# A Nanobody Against the Putative mRNA Interferase YoeB

The starting design is a 118-residue nanobody that lies against a mostly helical surface of the putative mRNA interferase YoeB from Bacteroidota. All structures and binding effects described here are computed, and would need experiments to confirm them.

Target sequence: MGKYSVELVGTSKEDLQKIHKSGNKAIIKKIEALFLELSEHPQTGTGKPERLKNLPDMWSRRLDKKNRLLYTISEDLVVVYVVSLQGHYDDK

Starting design: QVQLVESGGGLVQAGGSLRLSCVVSGSISNRYTMGWYRQAPGKQRELVAAIYSLGITFYVDSVKGRFTISKDNAKKTVYLQMNSLKPEDTADYFCNLDDSSDPNSDVWGQGTQVTVSS

The two are predicted to dock like this:
């Protein structure tokens, strides 16, 4: 549908298992919507798209107050790599 | 109204295979997630596999490599191919639909029983 392929890498598959196991339907629906946005316009949309300060080329989208989706964009391969859907990321 | 009807369950010997079908009736968007869940007697319902609208799939560890979720958009049907079945897979299997365009969407089927004999 969109021009970018969306691929799950890093810990993202394990993170999805935990999210579905928890039964949080609101986050599940948000993830579905974000996957579609990432395939079409990975730098804009819902969830306040932001670049991370300490990881160049890493982007985030908010899933809710505690959970974020982290991803990278390869313009050369026309792919968005979803790296993590784990909880809140504080500077450590 | 959206309804889900599962079929394909039955009795099978360990090591065998079954293919479950979940047919969606009614009006839905193209922005939905489908999943298969199962519930054994005395246990809580647990996720087995899910498929997103873009075709992204994932599986719980206990079925990975043995079960395959797929969909046919033209037939509005989601399948669960279950291979190398074990007695531990014995359960009622339910399909679930979450339409991301409807925050109140959470549709379940009535279930289909799978019994795996040793």
């Amino acid at each position: 549908m969109g021009k970018y392929s969306v691929e799950l890498v890093g810990t993202s598959k394990e993170d999805l298992q935990k999210i579905h196991k928890s039964g949080n339907k609101a986050i599940i629906k948000k993830i579905e919507a974000l996957f579609l946005e990432l395939s079409e316009h990975p730098q804009t949309g819902t969830g306040k798209p932001e670049r991370l300060k300490n990881l160049p080329d890493m982007w985030s989208r908010r899933l809710d107050k505690k959970n974020r989706l982290l991803y990278t964009i390869s313009e050369d391969l026309v792919v968005v790599y979803v790296v993590s859907l784990q909880g809140h990321y504080d500077d450590k | 109204q959206v309804q889900l009807v599962e079929s394909g369950g039955g009795l099978v010997q360990a090591g065998g295979s079954l293919r479950l079908s979940c047919v969606v009736s009614g009006s839905i968007s193209n922005r939905y997630t489908m999943g298969w869940y199962r519930q054994a007697p005395g246990k809580q319902r647990e996720l087995v596999a899910a498929i997103y609208s873009l075709g992204i799939t994932f599986y719980v560890d206990s079925v990975k490599g043995r079960f395959t979720i797929s969909k046919d958009n033209a037939k509005k049907t989601v399948y669960l191919q279950m291979n190398s079945l074990k007695p531990e897979d014995t359960a009622d299997y339910f399909c679930n639909l979450d339409d991301s365009s409807d925050p109140n969407s959470d549709v379940w089927g009535q279930g289909t029983q799978v019994t795996v004999s040793s």

Residues are numbered sequentially along each chain, not by an antibody scheme.

In CDR2, Tyr52 rests against target Leu16, Ile31, Glu32 and Phe35 and hydrogen-bonds to target His20. Binder Leu54 and Ile56 cover a hydrophobic patch formed by target Val6, Leu8, Phe35 and Leu36. Binder Ser53 hydrogen-bonds to target Glu32, while binder Phe58 and framework Leu47 meet target His20.

CDR3 faces target Lys25 and Lys29, with binder Asp98 and Asp106 forming salt bridges to the former. CDR1 touches target Leu36 through Arg31. Each candidate carries mutations in the binder and is compared with the reference, the best design up to that point.

## Y52W+S105N

With Y52W+S105N, predicted affinity is severely compromised. In the reference, binder Tyr52 combines hydrophobic packing with a hydrogen bond to target His20, and the Ser105 backbone bonds to target Lys29. The candidate cannot be placed reliably on the target. Tryptophan is larger and lacks the hydroxyl, a plausible cause, but the mutations are not tested separately.

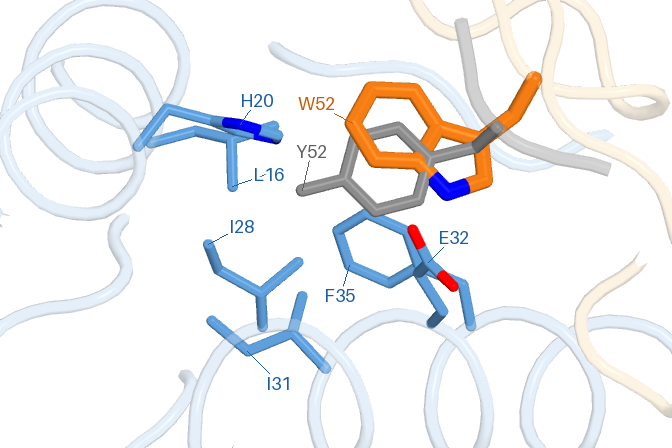
Y52W beside target Leu16, His20, Glu32 and Phe35, with the old side chain gray, the new one orange and target residues blue. In every panel, a dashed line is a polar contact in that particular model; the text follows the consensus of the predictions, so the two can differ.

## S100R

The S100R substitution is predicted to reduce affinity greatly. Binder Ser100 fits against target Lys29 and Glu32, and with arginine no dependable binding arrangement emerges. Although arginine could in principle pair with the glutamate, it may be too long for this spot, and it brings positive charge toward the lysine.

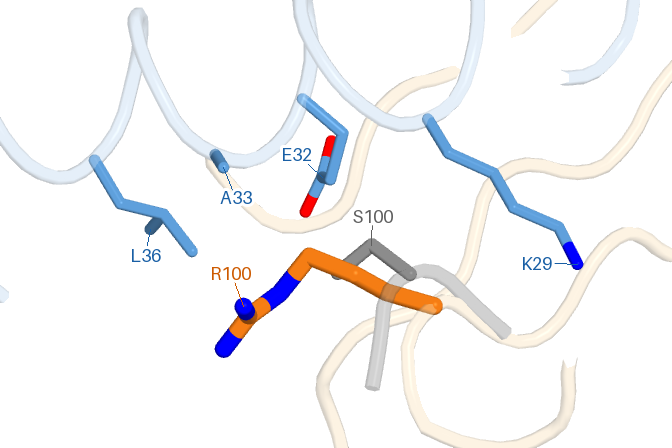
S100R with target Lys29, Glu32, Ala33 and Leu36.

## R31L

Variant R31L has lower computed affinity than the reference. Binder Arg31 lies against target Leu36, so leucine might seem a natural partner. The candidate's position on the target is uncertain, however, and the contacts do not explain the loss.

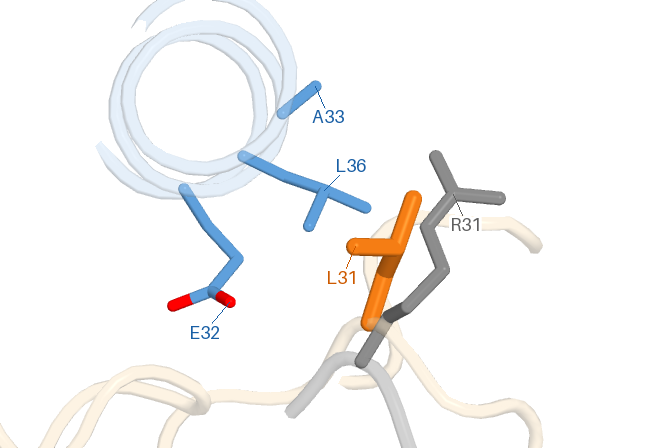
R31L with target Glu32, Ala33 and Leu36.

## S53R

In mutant S53R, modelled binding is sharply diminished. Binder Ser53 holds target Glu32 through both its backbone and its hydroxyl, whereas the arginine candidate yields no trustworthy complex. Close hydrogen bonding of this kind probably needs a short side chain, and a complementary charge appears to be no substitute.

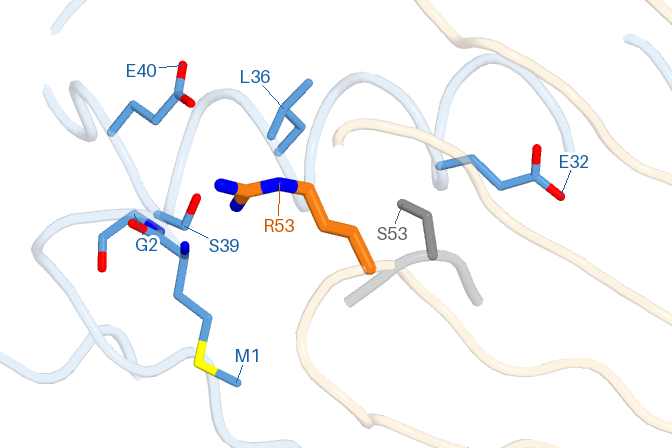
S53R with target residues including Glu32, Leu36, Ser39 and Glu40.

## S100Q

With S100Q present, the binder's hold is expected to loosen. Glutamine keeps the serine's contact with target Glu32 but gives up the one with target Lys29. Together with the arginine result, this suggests that long side chains fit poorly at binder position 100.

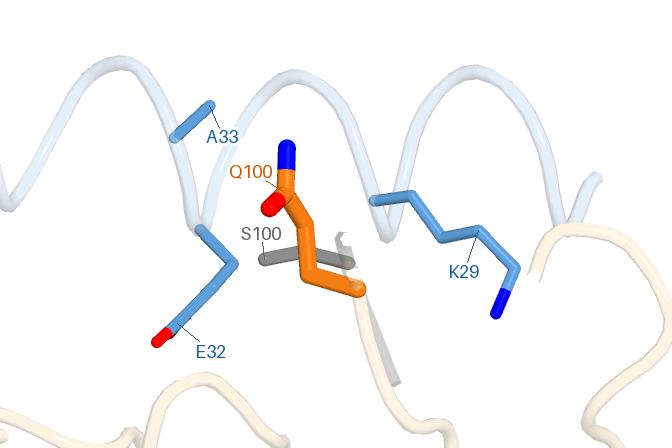
S100Q with target Lys29, Glu32 and Ala33.

## F58Y+N104H

For F58Y+N104H, predicted affinity is compromised. In the reference, binder Phe58 lies across target Leu16, Gln17 and His20, while binder Asn104 only grazes target Lys29. The candidate has no well-defined placement. An added hydroxyl at the more engaged position may be the difficulty, though the histidine cannot be excluded.

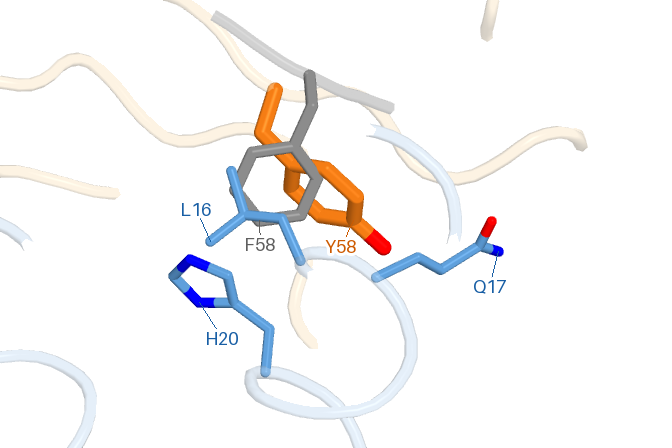
F58Y with target Leu16, Gln17 and His20.

## P103Y

The P103Y substitution reduces computed affinity. Proline scarcely reaches target Lys29, whereas tyrosine packs against it and target Ala26. Hydrogen bonds from CDR3 to that lysine rearrange, and binder Phe58 loses contact with target Gln17. The added packing may not repay the loss of a proline that constrains the loop.

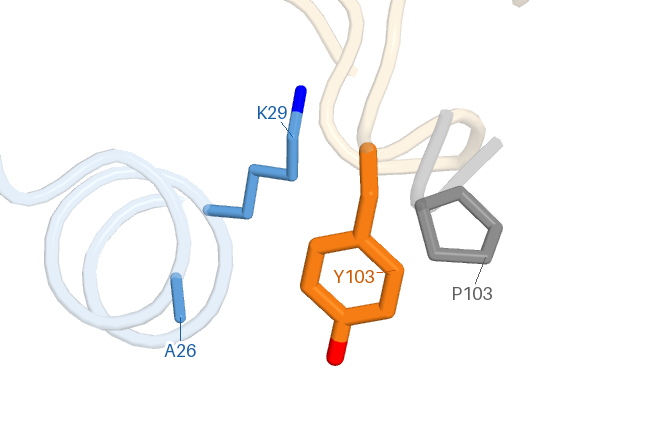
P103Y with target Ala26 and Lys29.

## R31D

Variant R31D has far lower predicted affinity than the reference. The arginine that touched target Leu36 is gone, and no reliable complex is found. Repulsion between the new aspartate and nearby target Glu32 is a reasonable inference.

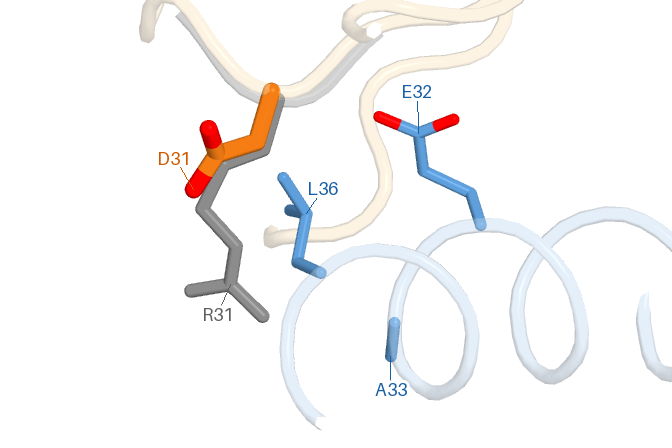
R31D with target Glu32, Ala33 and Leu36.

## Y52R+D106E

In mutant Y52R+D106E, predicted binding is greatly diminished. One mutation puts a charge where binder Tyr52 meets target Leu16, Ile31 and Phe35. The other lengthens the acid that pairs with target Lys25. Losing the aromatic ring seems the harsher change, but the binding geometry is unresolved and neither effect is isolated.

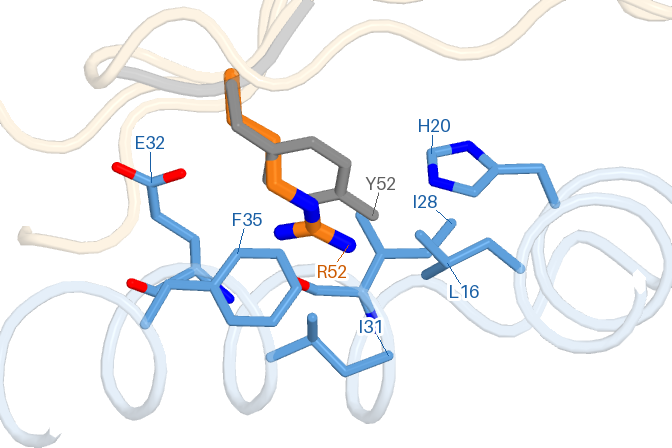
Y52R laid onto the earlier design's pose, with target residues including Leu16, His20, Ile31 and Phe35.

## S100A+P103E

With S100A+P103E present, the binder's hold is expected to stay about the same. Alanine keeps the serine's packing against target Lys29 and Glu32, so the hydroxyl appears dispensable. Binder Glu103 remains at the fringe of target Lys29 and forms no salt bridge. Binder Thr33 gains contact with target Ile28, but the starting design remains the reference.

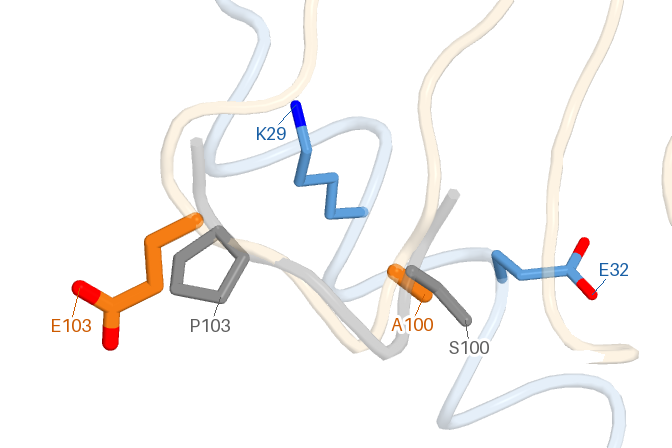
S100A+P103E with target Lys29 and Glu32.

## R31S+S100A

With R31S+S100A, predicted affinity is greatly improved. Binder position 31 trades packing against target Leu36 for a hydrogen bond to target Glu32, and the backbone of binder Tyr32 now bonds to the same glutamate. Binder Ala100 again preserves the serine's contacts.

A small polar residue probably lets CDR1 settle closer to the carboxylate. Since S100A brought no gain alongside P103E, R31S is the likelier source, although it is never tested alone. Both mutations are carried forward in the new reference.

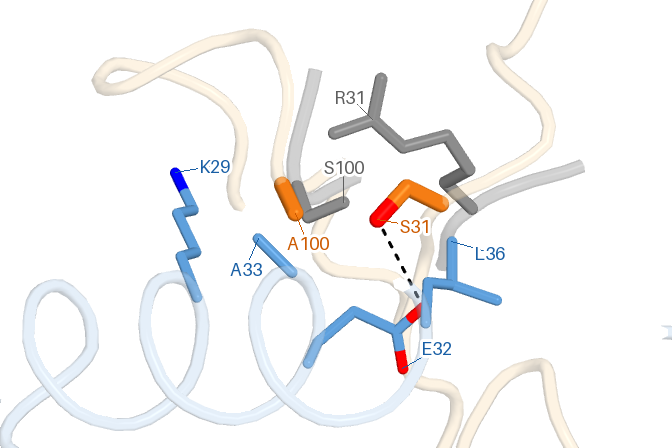
R31S+S100A with target Lys29, Glu32, Ala33 and Leu36.

## Y32H

The Y32H substitution is roughly neutral for predicted affinity. Binder position 32 bonds to target Glu32 through its backbone, and histidine maintains that bond. The mutation is not retained.

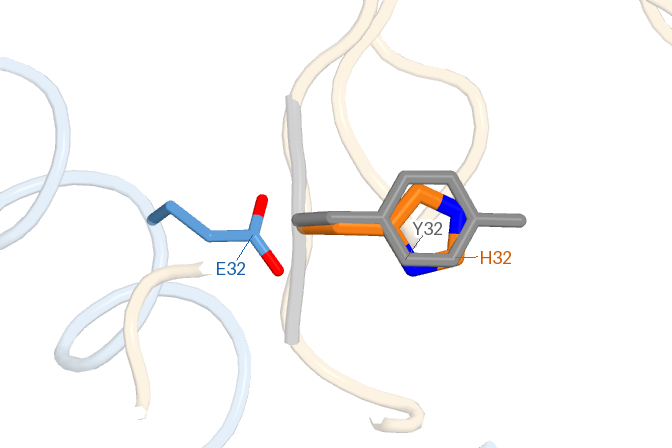
Y32H in the binder, with target Glu32.

## Y32F

Variant Y32F has computed affinity similar to the reference. The backbone bond to target Glu32 again survives, although binder Phe58 loses contact with target Leu16. The choice of ring at binder position 32 seems to matter little, and tyrosine stays.

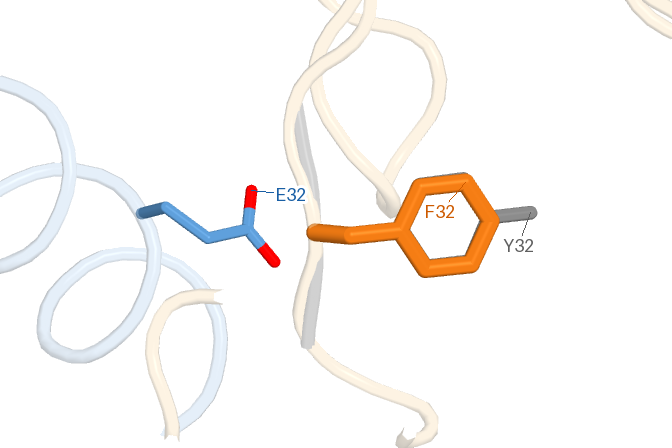
Y32F in the binder, with target Glu32.

## T33V+M34V

In mutant T33V+M34V, modelled binding is enhanced. Binder Thr33 touches target Ile28, and valine extends that packing to target Glu32. Exchanging a hydroxyl for a methyl group plausibly suits the nonpolar isoleucine without adding much bulk. Binder position 34 makes no consistent target contact before or after, but could contribute by shaping the loop. The pair joins the reference.

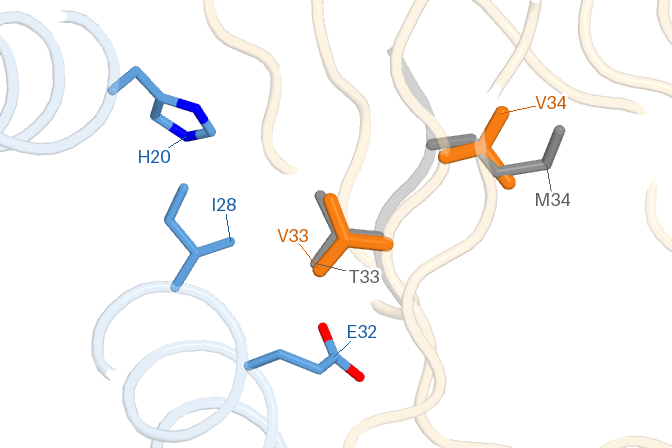
T33V+M34V with target His20, Ile28 and Glu32.

## F58L

With F58L present, the binder's hold is predicted to tighten. Leucine keeps the contacts with target Leu16, Gln17 and His20, and the backbone of binder Tyr59 recovers a hydrogen bond to target Gln17 that the starting design had. The smaller side chain may allow the neighboring backbone to approach more closely. F58L is carried forward.

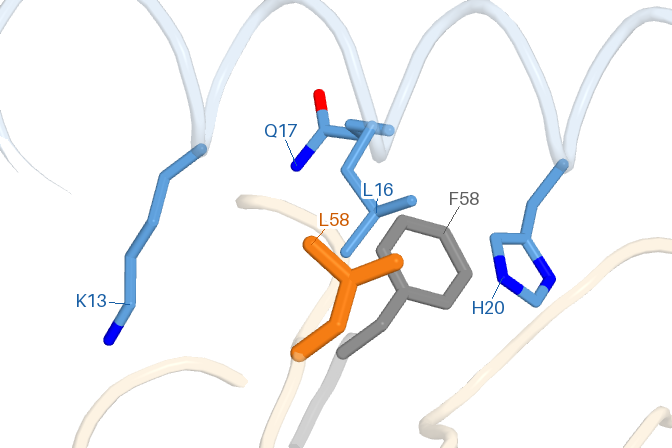
F58L with target Lys13, Leu16, Gln17 and His20.

## S31D+S105T

For S31D+S105T, computed affinity is compromised. Binder Asp31 touches target Leu36, but replaces the serine's hydrogen bond to target Glu32 with a close approach of like charges. Binder Thr105 keeps the backbone bond to target Lys29 and adds a side-chain bond. Packing also shifts elsewhere, yet repulsion is the likeliest explanation and agrees with the R31D result.

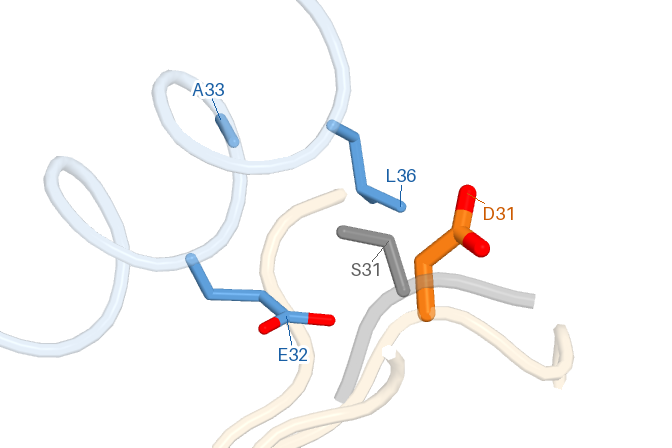
S31D with target Glu32, Ala33 and Leu36.

## N30G

The N30G substitution is predicted to leave affinity essentially unchanged. Binder Asn30 only brushes target Glu32 and Leu36, and glycine makes no lasting contact, so there seems to be little to lose. Binder Ser105 gains a hydrogen bond to target Lys29 without evident benefit, and the reference stands.

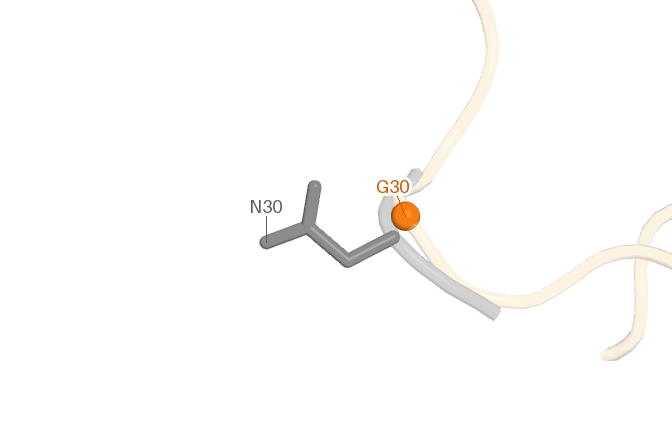
N30G, with no target residue near enough to be drawn.

## S53M

Variant S53M has much lower predicted affinity than the reference. Methionine retains the backbone bond to target Glu32 but cannot replace the hydroxyl's bond, and binder Tyr59 loses its link to target Gln17. New contacts with target Ile31 and Lys29 elsewhere do not compensate. As with arginine, the result points to a need for a small hydrogen-bond donor.

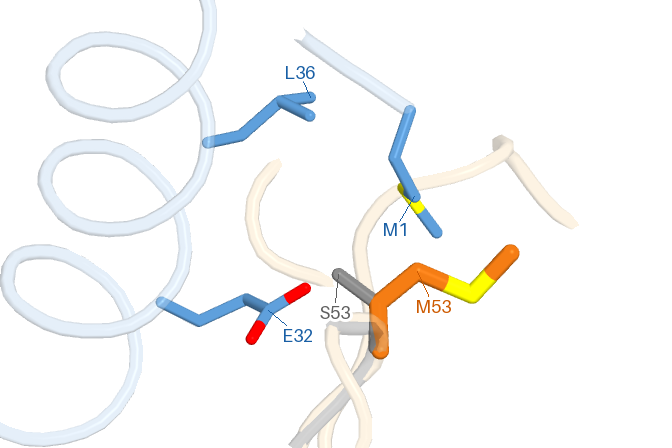
S53M with target Met1, Glu32 and Leu36.

## V33Y+N96Y

In mutant V33Y+N96Y, computed binding is severely diminished. Binder Tyr33 still touches target Ile28 and gains a hydrogen bond to target His20, but binder Tyr52 loses its packing against that histidine. Binder Tyr96 gives up the asparagine's hydrogen bond to target Lys25, and the salt bridge from binder Asp98 moves from that lysine to target Lys29. The larger rings appear to displace established interactions, though their separate shares are unknown.

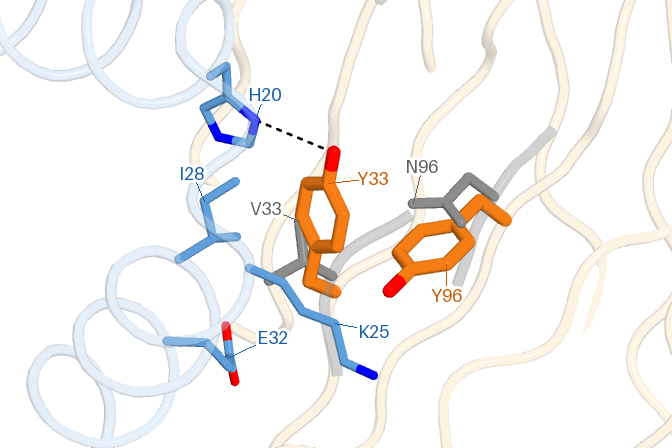
V33Y+N96Y with target His20, Lys25, Ile28 and Glu32.

## R31S+T33V+M34V+F58L+S100A

The best design overall carries R31S+T33V+M34V+F58L+S100A. It is predicted to bind far better than the starting design, and its interface is modelled with confidence.

Final design: QVQLVESGGGLVQAGGSLRLSCVVSGSISNSYVVGWYRQAPGKQRELVAAIYSLGITLYVDSVKGRFTISKDNAKKTVYLQMNSLKPEDTADYFCNLDDASDPNSDVWGQGTQVTVSS

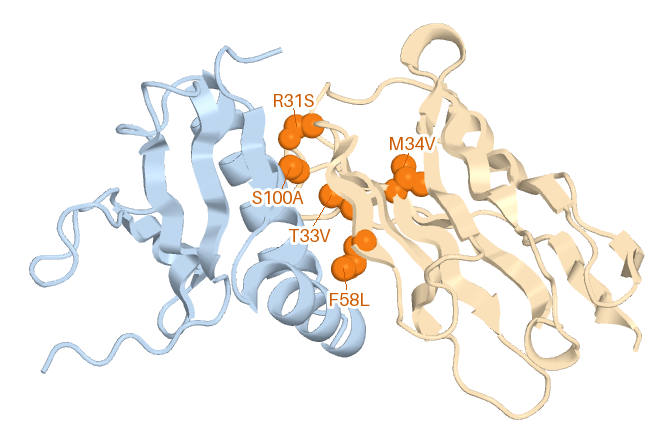
The whole final complex, with the target pale blue, the binder pale orange and the side chains that differ from the start as orange spheres.

## What the target asks of a binder

The predictions favor surrounding target Glu32 with small, neutral hydrogen-bond donors: serines at binder positions 31 and 53, supported by the backbone at 32 and 53. Beside them, compact nonpolar residues fit well, as with binder Val33 (introduced with Val34) and Ala100.

CDR2 carries most of the hydrophobic contact, with tyrosine favored at 52 and leucine at 58. Binder Leu54 and Ile56 cover the patch around target Phe35, although alternatives there are untested. In CDR3, Asn96 and Asp98 give target Lys25 polar and acidic partners, while the loop backbone engages target Lys29. Binder positions 30 and 32 tolerate the changes tried.

The predictions disfavor an acid at binder position 31, long side chains at 53 or 100, and tyrosine at 103. They also disfavor the paired mutations that replace binder Tyr52 or put tyrosine at 33, 58 or 96. On this surface, modelled binding tends to benefit from compact side chains that appear to let the loops come close.